The starting design is a nanobody that lies against a helix-turn-helix transcriptional regulator from Bacilli. All structures and effects described here come from modelling, and none has been checked by experiment.

Target: MSNSLGERVRQKRLSLNLTVQELAQKADVSASYIYAIESGQRGSRIEKLSKIAKALETSLPDIWPYDA

Starting nanobody: DVQLVESGGGLVQAGGSLRLSCAASGFTFSDYVMYWGRQAPGKGREWVSGIDPSGDPLAYASSVKGRFTISRDNAKNTLYLQMNNLKPEDTALYYCVKIAFPANYEVSGGRLRLYWGQGTQVTVSS

Folding the sequences together gives this model.
Amino acid sequence: MSNSLGERVRQKRLSLNLTVQELAQKADVSASYIYAIESGQRGSRIEKLSKIAKALETSLPDIWPYDA
Amino acid sequence: DVQLVESGGGLVQAGGSLRLSCAASGFTFSDYVMYWGRQAPGKGREWVSGIDPSGDPLAYASSVKGRFTISRDNAKNTLYLQMNNLKPEDTALYYCVKIAFPANYEVSGGRLRLYWGQGTQVTVSS
Repeated sequence: MSNSLGERVRQKRLSLNLTVQELAQKADVSASYIYAIESGQRGSRIEKLSKIAKALETSLPDIWPYDA
Repeated sequence: DVQLVESGGGLVQAGGSLRLSCAASGFTFSDYVMYWGRQAPGKGREWVSGIDPSGDPLAYASSVKGRFTISRDNAKNTLYLQMNNLKPEDTALYYCVKIAFPANYEVSGGRLRLYWGQGTQVTVSS
């Protein structure tokens, strides 16, 4: 599954010098959840994506493309 | 019909405070992540902050941390932004924004759809 969301999460995480484990801890999700999101292997609930965005110090619309 | 009606803007001196409100209708407000965004004259839109359904604030823009507080009252279907120690740089049209899907909705691709209010103008004079 092509997933620009997963790539944006990965790139933002790397820009903050965070490991997957560190991001998972900050976002209160499992590391396997972060791996699956970044690789495009699964979808995610908006509530969990919002926690991930918060942990990346950004907003959900910054990591998920939207129509203006 | 989804409606988002912002209020509370106005002209204020630097150092002052304002409280913005957004009255929401046409959807189950308590199920949704909500955002405040803003657009300063001649600039692109900036995300100010968001808030989850339980009232926990999401990330604040670095330019407003420590000065602005997002909150919600689910019983009144209202989103708030308390803005303290206002600066001329905070001058902008402020928008209430709803994410199209409830917070518990699972997404796996596609594009995020947003609903925007008409905005309320905040003007901070020096």

Residues are numbered sequentially along each chain, not by an antibody scheme. The binder's CDR3 runs along target residues R42 to E47, then crosses to the stretch from L60 to D67. Binder Y35 and framework W47 rest against target S59 and P61, while CDR2 meets target S50, K54, E57 and T58.

The first step swaps F to V at position 101 and L to W at 112, both in CDR3. F101 grazes target I46, while L112 nestles against target L60, P61, W64 and Y66 and makes backbone hydrogen bonds with P65 and D67. Predicted binding is far weaker. V101 sits against I46 and W112 keeps the leucine's neighbors, but the bond to P65 disappears. The larger ring may displace the backbone.

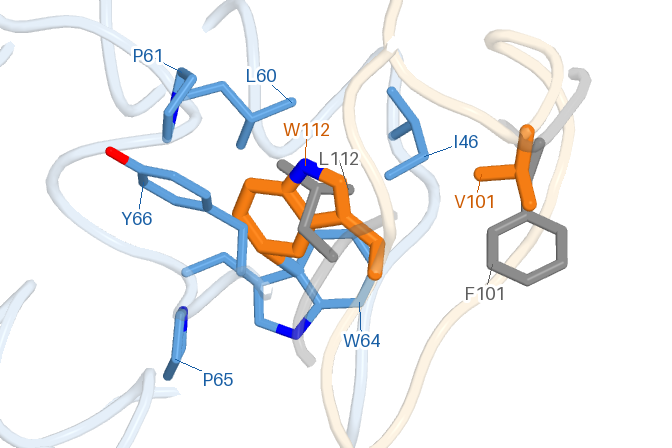
Binder swaps L112W and F101V near target I46, L60, P61 and W64, with old side chains gray, new ones orange and target residues blue. Dashes in these pictures mark polar contacts in a single prediction; a bond that most other predictions lack is treated as absent in the text.

Again from the starting design, the next step changes CDR3 by P to I at 102, V to L at 107, R to W at 111 and L to V at 112. P102 brushes target I46, V107 contacts target I46 and W64, R111 forms a salt bridge with target D67, and L112 occupies its hydrophobic patch. The calculation strongly disfavors the set. It finds no reliable placement for the binder, so the contacts cannot explain the loss.

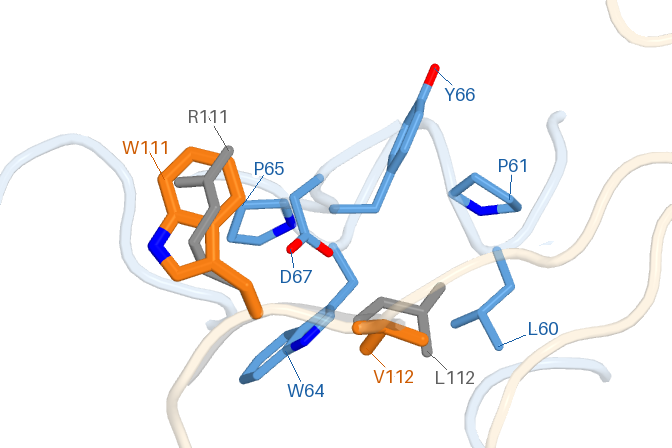
Binder L112V and R111W beside target L60, P61 and W64 to D67.

V to Y at position 33 in CDR1 comes with R to I at 111. V33 lightly meets target I46 and S50, and R111 hydrogen-bonds to the target Y66 backbone besides pairing with D67. The modelled interface deteriorates. Y33 lies against target I46, E47 and S50, but isoleucine cannot make the arginine's polar bonds. Binder Y35 and L58 also lose interactions, suggesting a shifted fit.

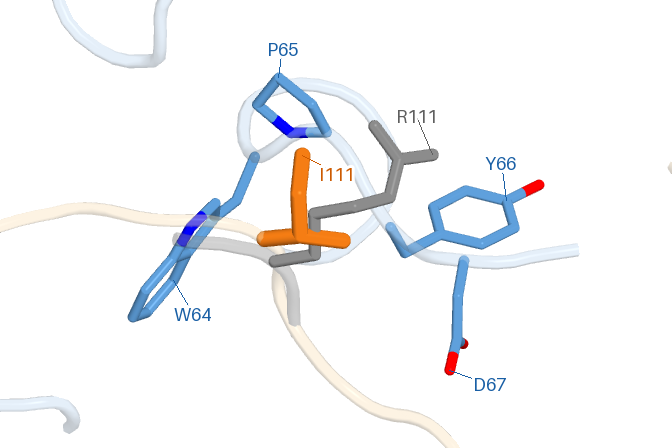
Binder R111I next to target W64, P65, Y66 and D67.

Another step swaps L to V at position 58 in CDR2 and A to S at 103 in CDR3. L58 leans on target S50 and K54, and A103 bonds through its backbone to target I46 and E47. The predicted effect is negative. S103 keeps those bonds, but V58 hardly reaches the target and binder A59 slips off target E57 and T58. A looser CDR2 is a plausible cause.

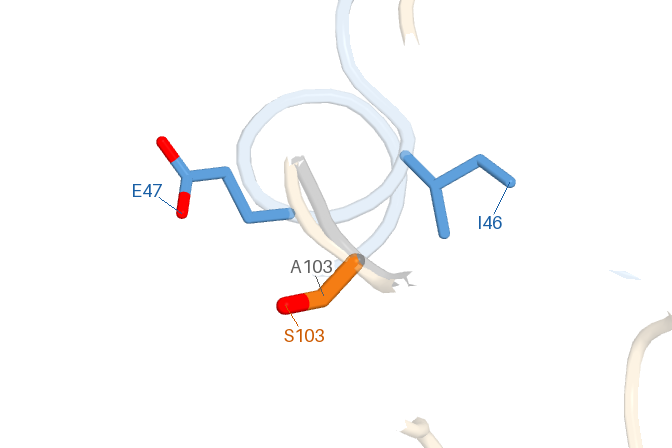
Binder A103S at target I46 and E47.

G to S at position 110 is paired with L to S at 112. The G110 backbone hydrogen-bonds to target W64, beside the patch that L112 covers. The pair is predicted to destabilize the complex. The hydrogen bonds survive, but S112 no longer reaches target L60 or P61, probably leaving that nonpolar surface poorly covered.

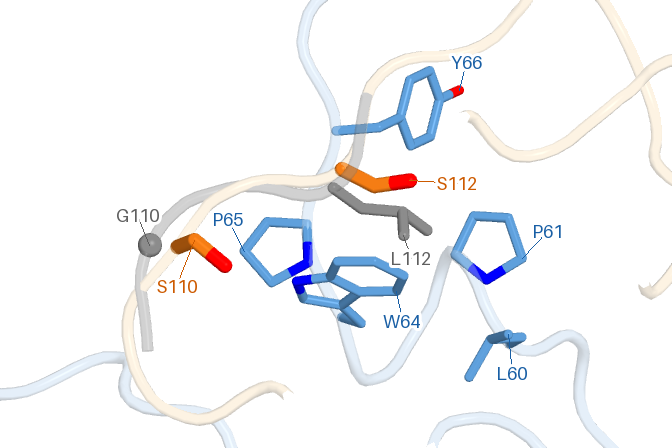
Binder L112S and G110S near target L60, P61 and W64 to Y66.

Y to N at position 35 is tried alone. This CDR1 tyrosine rests on target S59 and P61 and hydrogen-bonds to the L60 backbone. Predicted binding is weaker. N35 makes no lasting contact, and binder W47, L58 and L112 each give up part of their footing. Asparagine can form hydrogen bonds but is apparently too short here.

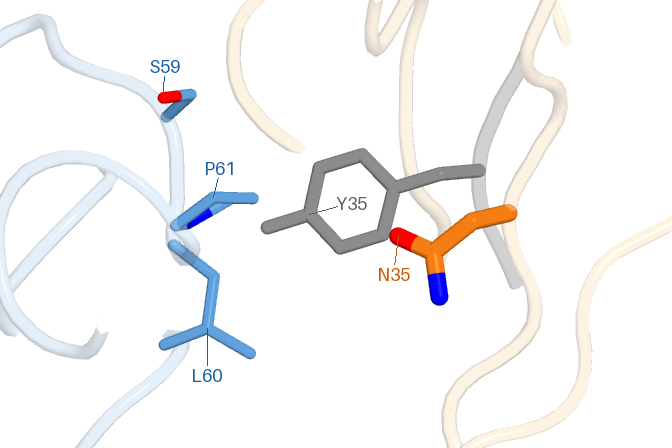
Binder Y35N facing target S59, L60 and P61.

The following step combines V to Y at 33, Y to D at 105, S to D at 108 and R to P at 111. V33 skims target I46 and S50, Y105 makes a backbone bond with target I46, S108 grazes target N3 and G43, and R111 pairs with target D67. The combination is disfavored by the calculation. D105 keeps the backbone bond and D108 stays peripheral, but P111 forfeits the salt bridge. Binder Y35 and L58 lose the same interactions as in the earlier Y33 design, so either that tyrosine or the missing arginine could be responsible.

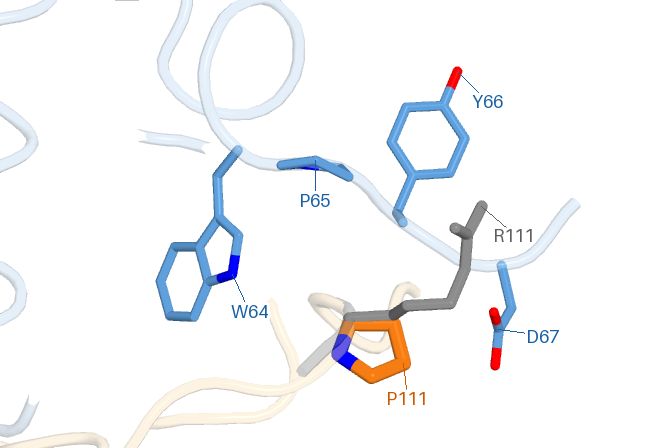
Binder R111P beside target W64, P65, Y66 and D67.

V to W at position 107 replaces a residue that contacts target I46 and W64 and shares a backbone bond with S44. Predicted binding is essentially unchanged. W107 keeps S44 and W64 and trades I46 for target L5, so the site seems to accept bulk without rewarding it.

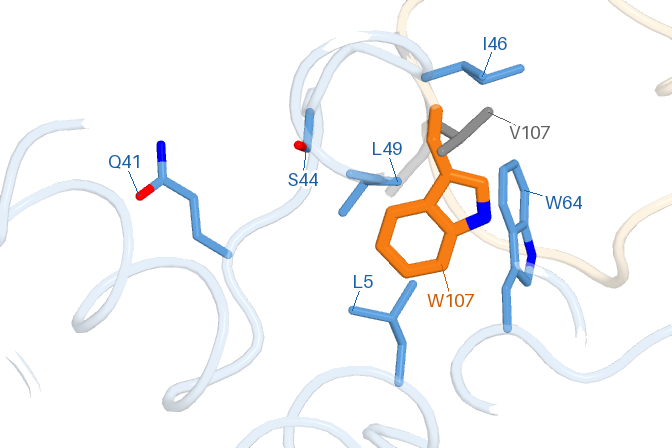
Binder V107W among target L5, S44, I46, L49 and W64.

S to I at position 108 alters a residue with only glancing contact to target N3 and G43. The predicted effect is neutral. I108 settles against G43, which presumably offers too little surface to matter.

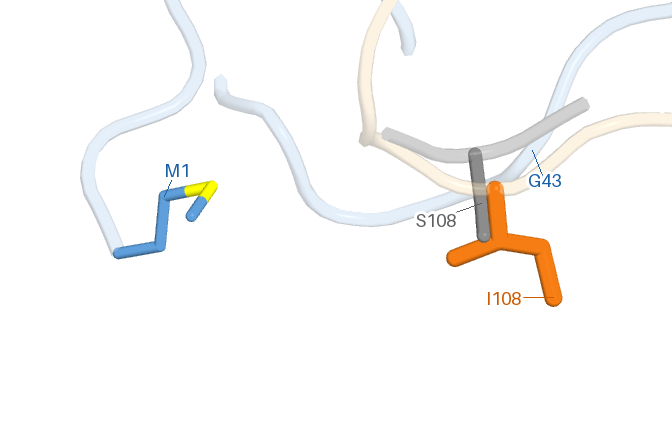
Binder S108I near target M1 and G43.

Next is A to F at position 103, where the alanine meets target I46 and E47 through backbone bonds. The swap is predicted to stabilize the complex, and this design becomes the current lead. F103 lays its ring against both residues and keeps the bond to E47. Covering the start of this target helix probably outweighs the backbone bonds lost to target I46 and, from binder L112, to D67.

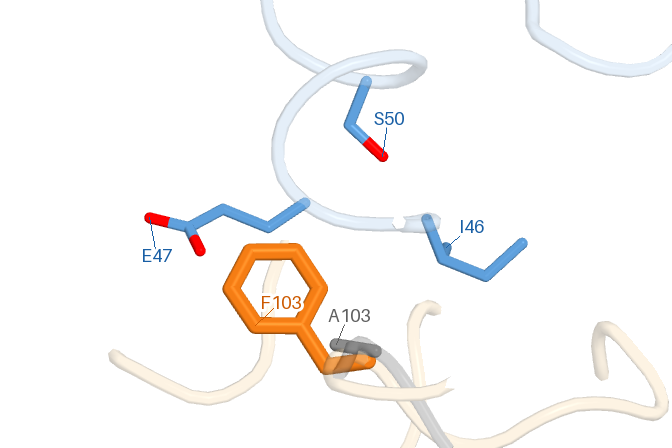
Binder A103F by target I46, E47 and S50.

On that lead come A to L at 59, Y to F at 105, S to F at 108 and L to P at 112. A59 touches target E57 and T58, Y105 bonds to the target I46 backbone, S108 brushes target G43, and L112 spans target L60 to Y66. The modelled interface deteriorates sharply. L59 shifts toward target S59, F105 keeps its bond and F108 meets G43, but P112 retains only W64. Proline has no backbone NH and loses the P65 bond, making it the likeliest cause.

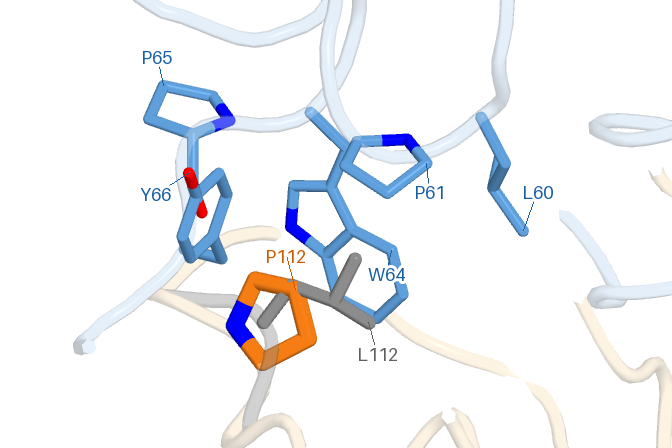
Binder L112P against target L60, P61 and W64 to Y66.

A further step makes L to G at 58, Y to R at 105, R to Q at 111 and L to P at 112. The old residues engage target S50 and K54, the I46 backbone, D67, and the patch around L60, respectively. The predicted effect is strongly negative. R105 preserves its bond, but G58 scarcely meets K54, Q111 keeps only P65 and P112 only W64. These separate losses probably add up.

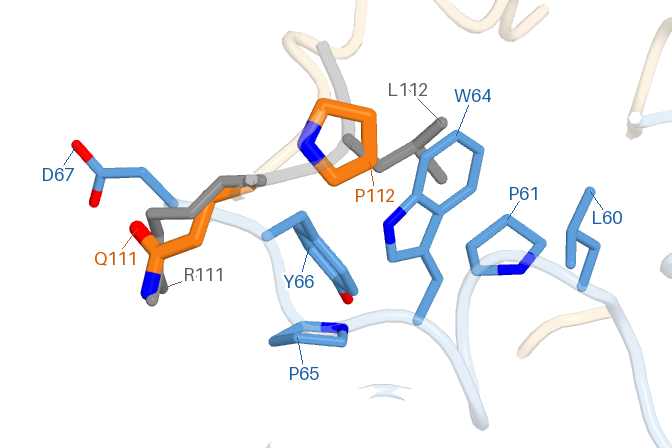
Binder L112P and R111Q with target L60, P61 and W64 to D67.

L to I at 58, F to T at 103, R to K at 111 and L to F at 114 follow together. L58 lies on target S50 and K54, F103 covers target I46 and E47, R111 binds target Y66 and D67, and L114 touches target Y66. Predicted binding is much weaker. I58 adds target A53 and F114 adds P61, while K111 keeps the salt bridge without the Y66 hydrogen bond. T103 no longer covers I46, and binder P57 loses its bond to target K54. These losses may contribute, though none clearly explains so large a drop.

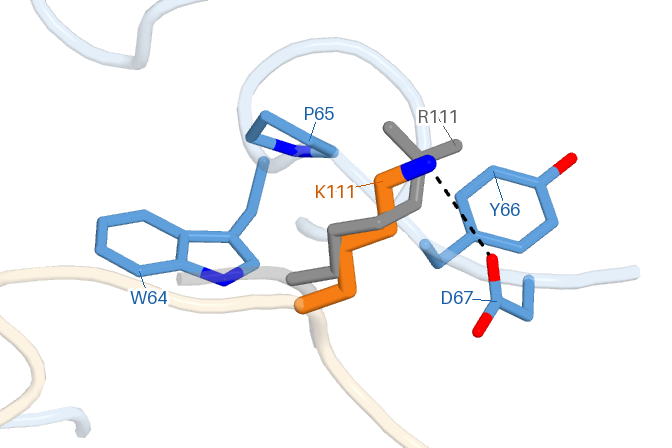
Binder R111K alongside target W64, P65, Y66 and D67.

E to Y at position 106 is joined by S to T at 108. E106 pairs with target R42 in the starting design, but in the current lead it only skims target G43, S44 and R45, and S108 grazes G43. The calculation favors the pair, and both swaps are carried forward. Y106 lies along G43 to R45 and hydrogen-bonds to the G43 backbone. T108 remains marginal, so the ring is the likelier source of the gain.

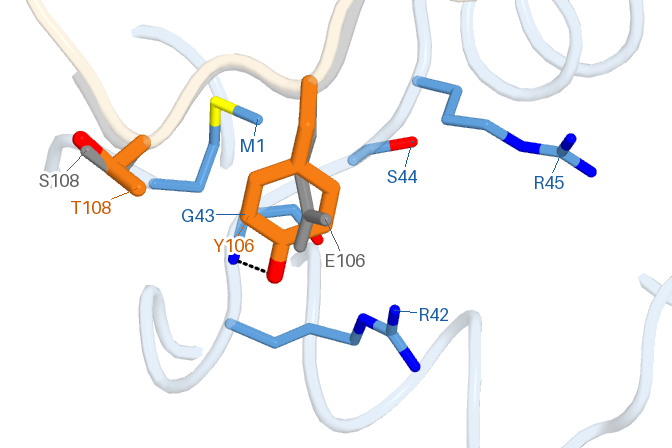
Binder E106Y and S108T near target M1 and R42 to R45.

The next set is L to I at 58, F to Y at 101, F to Y at 103 and Y to R at 106. L58 contacts target S50 and K54, F101 now rests on target I46 and W64, F103 covers target I46 and E47, and Y106 lines the target's G43 loop. The set is predicted to destabilize the complex. Both new tyrosines keep similar neighbors, but I58 loses S50, and R106 brings positive charge close to target R42 and R45, where repulsion is likely.

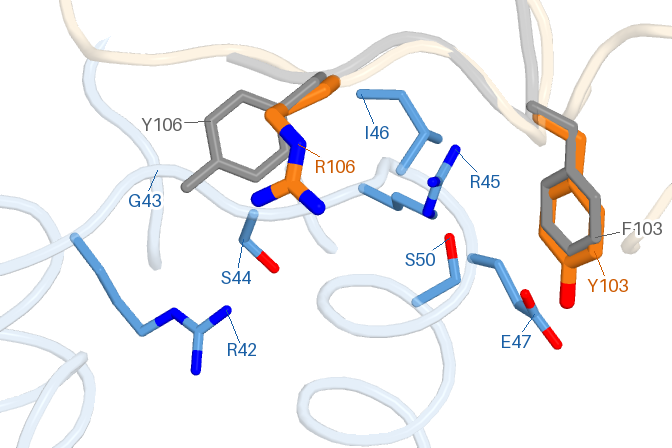
Binder F103Y and Y106R along target R42 to E47 and S50.

F to L at 101, Y to L at 105, Y to F at 106 and R to P at 113 are then made on the same lead. F101 touches target I46 and W64, Y105 bonds to the target I46 backbone, Y106 lies along target G43 to R45, and R113 has no stable partner. The modelled interface improves, and all these swaps are kept. L101 and L105 preserve the old contacts, and F106 stays in place without the hydrogen bond. P113 remains off the target but may stiffen CDR3, while binder L112 and W116 gain contact with target L60 and Y66, respectively. No single swap can be credited.

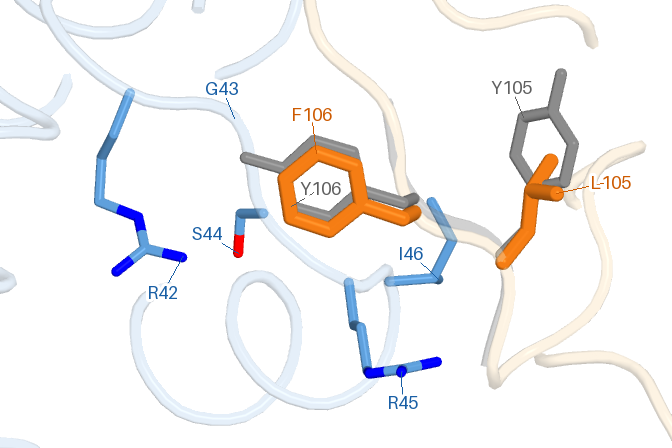
Binder Y106F and Y105L beside target R42 to I46.

This design is the best overall, with a confidently modelled interface and predicted binding far stronger than at the start. It carries L101, F103, L105, F106, T108 and P113.

Final nanobody: DVQLVESGGGLVQAGGSLRLSCAASGFTFSDYVMYWGRQAPGKGREWVSGIDPSGDPLAYASSVKGRFTISRDNAKNTLYLQMNNLKPEDTALYYCVKIALPFNLFVTGGRLPLYWGQGTQVTVSS

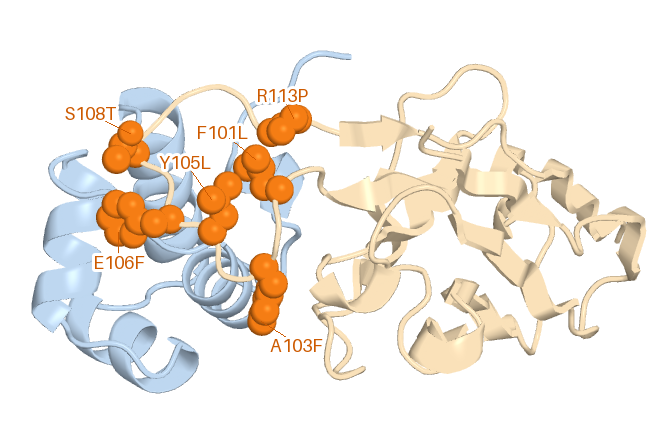
The final complex, with the target pale blue, the binder pale orange and side chains that differ from the start as orange spheres.

Against this target, the predictions favor aromatic rings at binder 103, over target I46 and E47, and at binder 106, along target G43 to R45, where a hydroxyl appears dispensable. They favor keeping binder Y35 at target S59 to P61, and a nonpolar residue at binder 101 against target I46 and W64. Binder L112 on the L60, P61 and W64 patch, R111 at target D67, and L58 at target S50 and K54 also look worth keeping: every design that replaces one is disfavored, although always alongside other swaps. Binder 105 seems to act through its backbone, and extra bulk at 107 or 108 brings no predicted gain. The calculations argue against shortening Y35, putting proline at 112, or placing positive charge near target R42 and R45.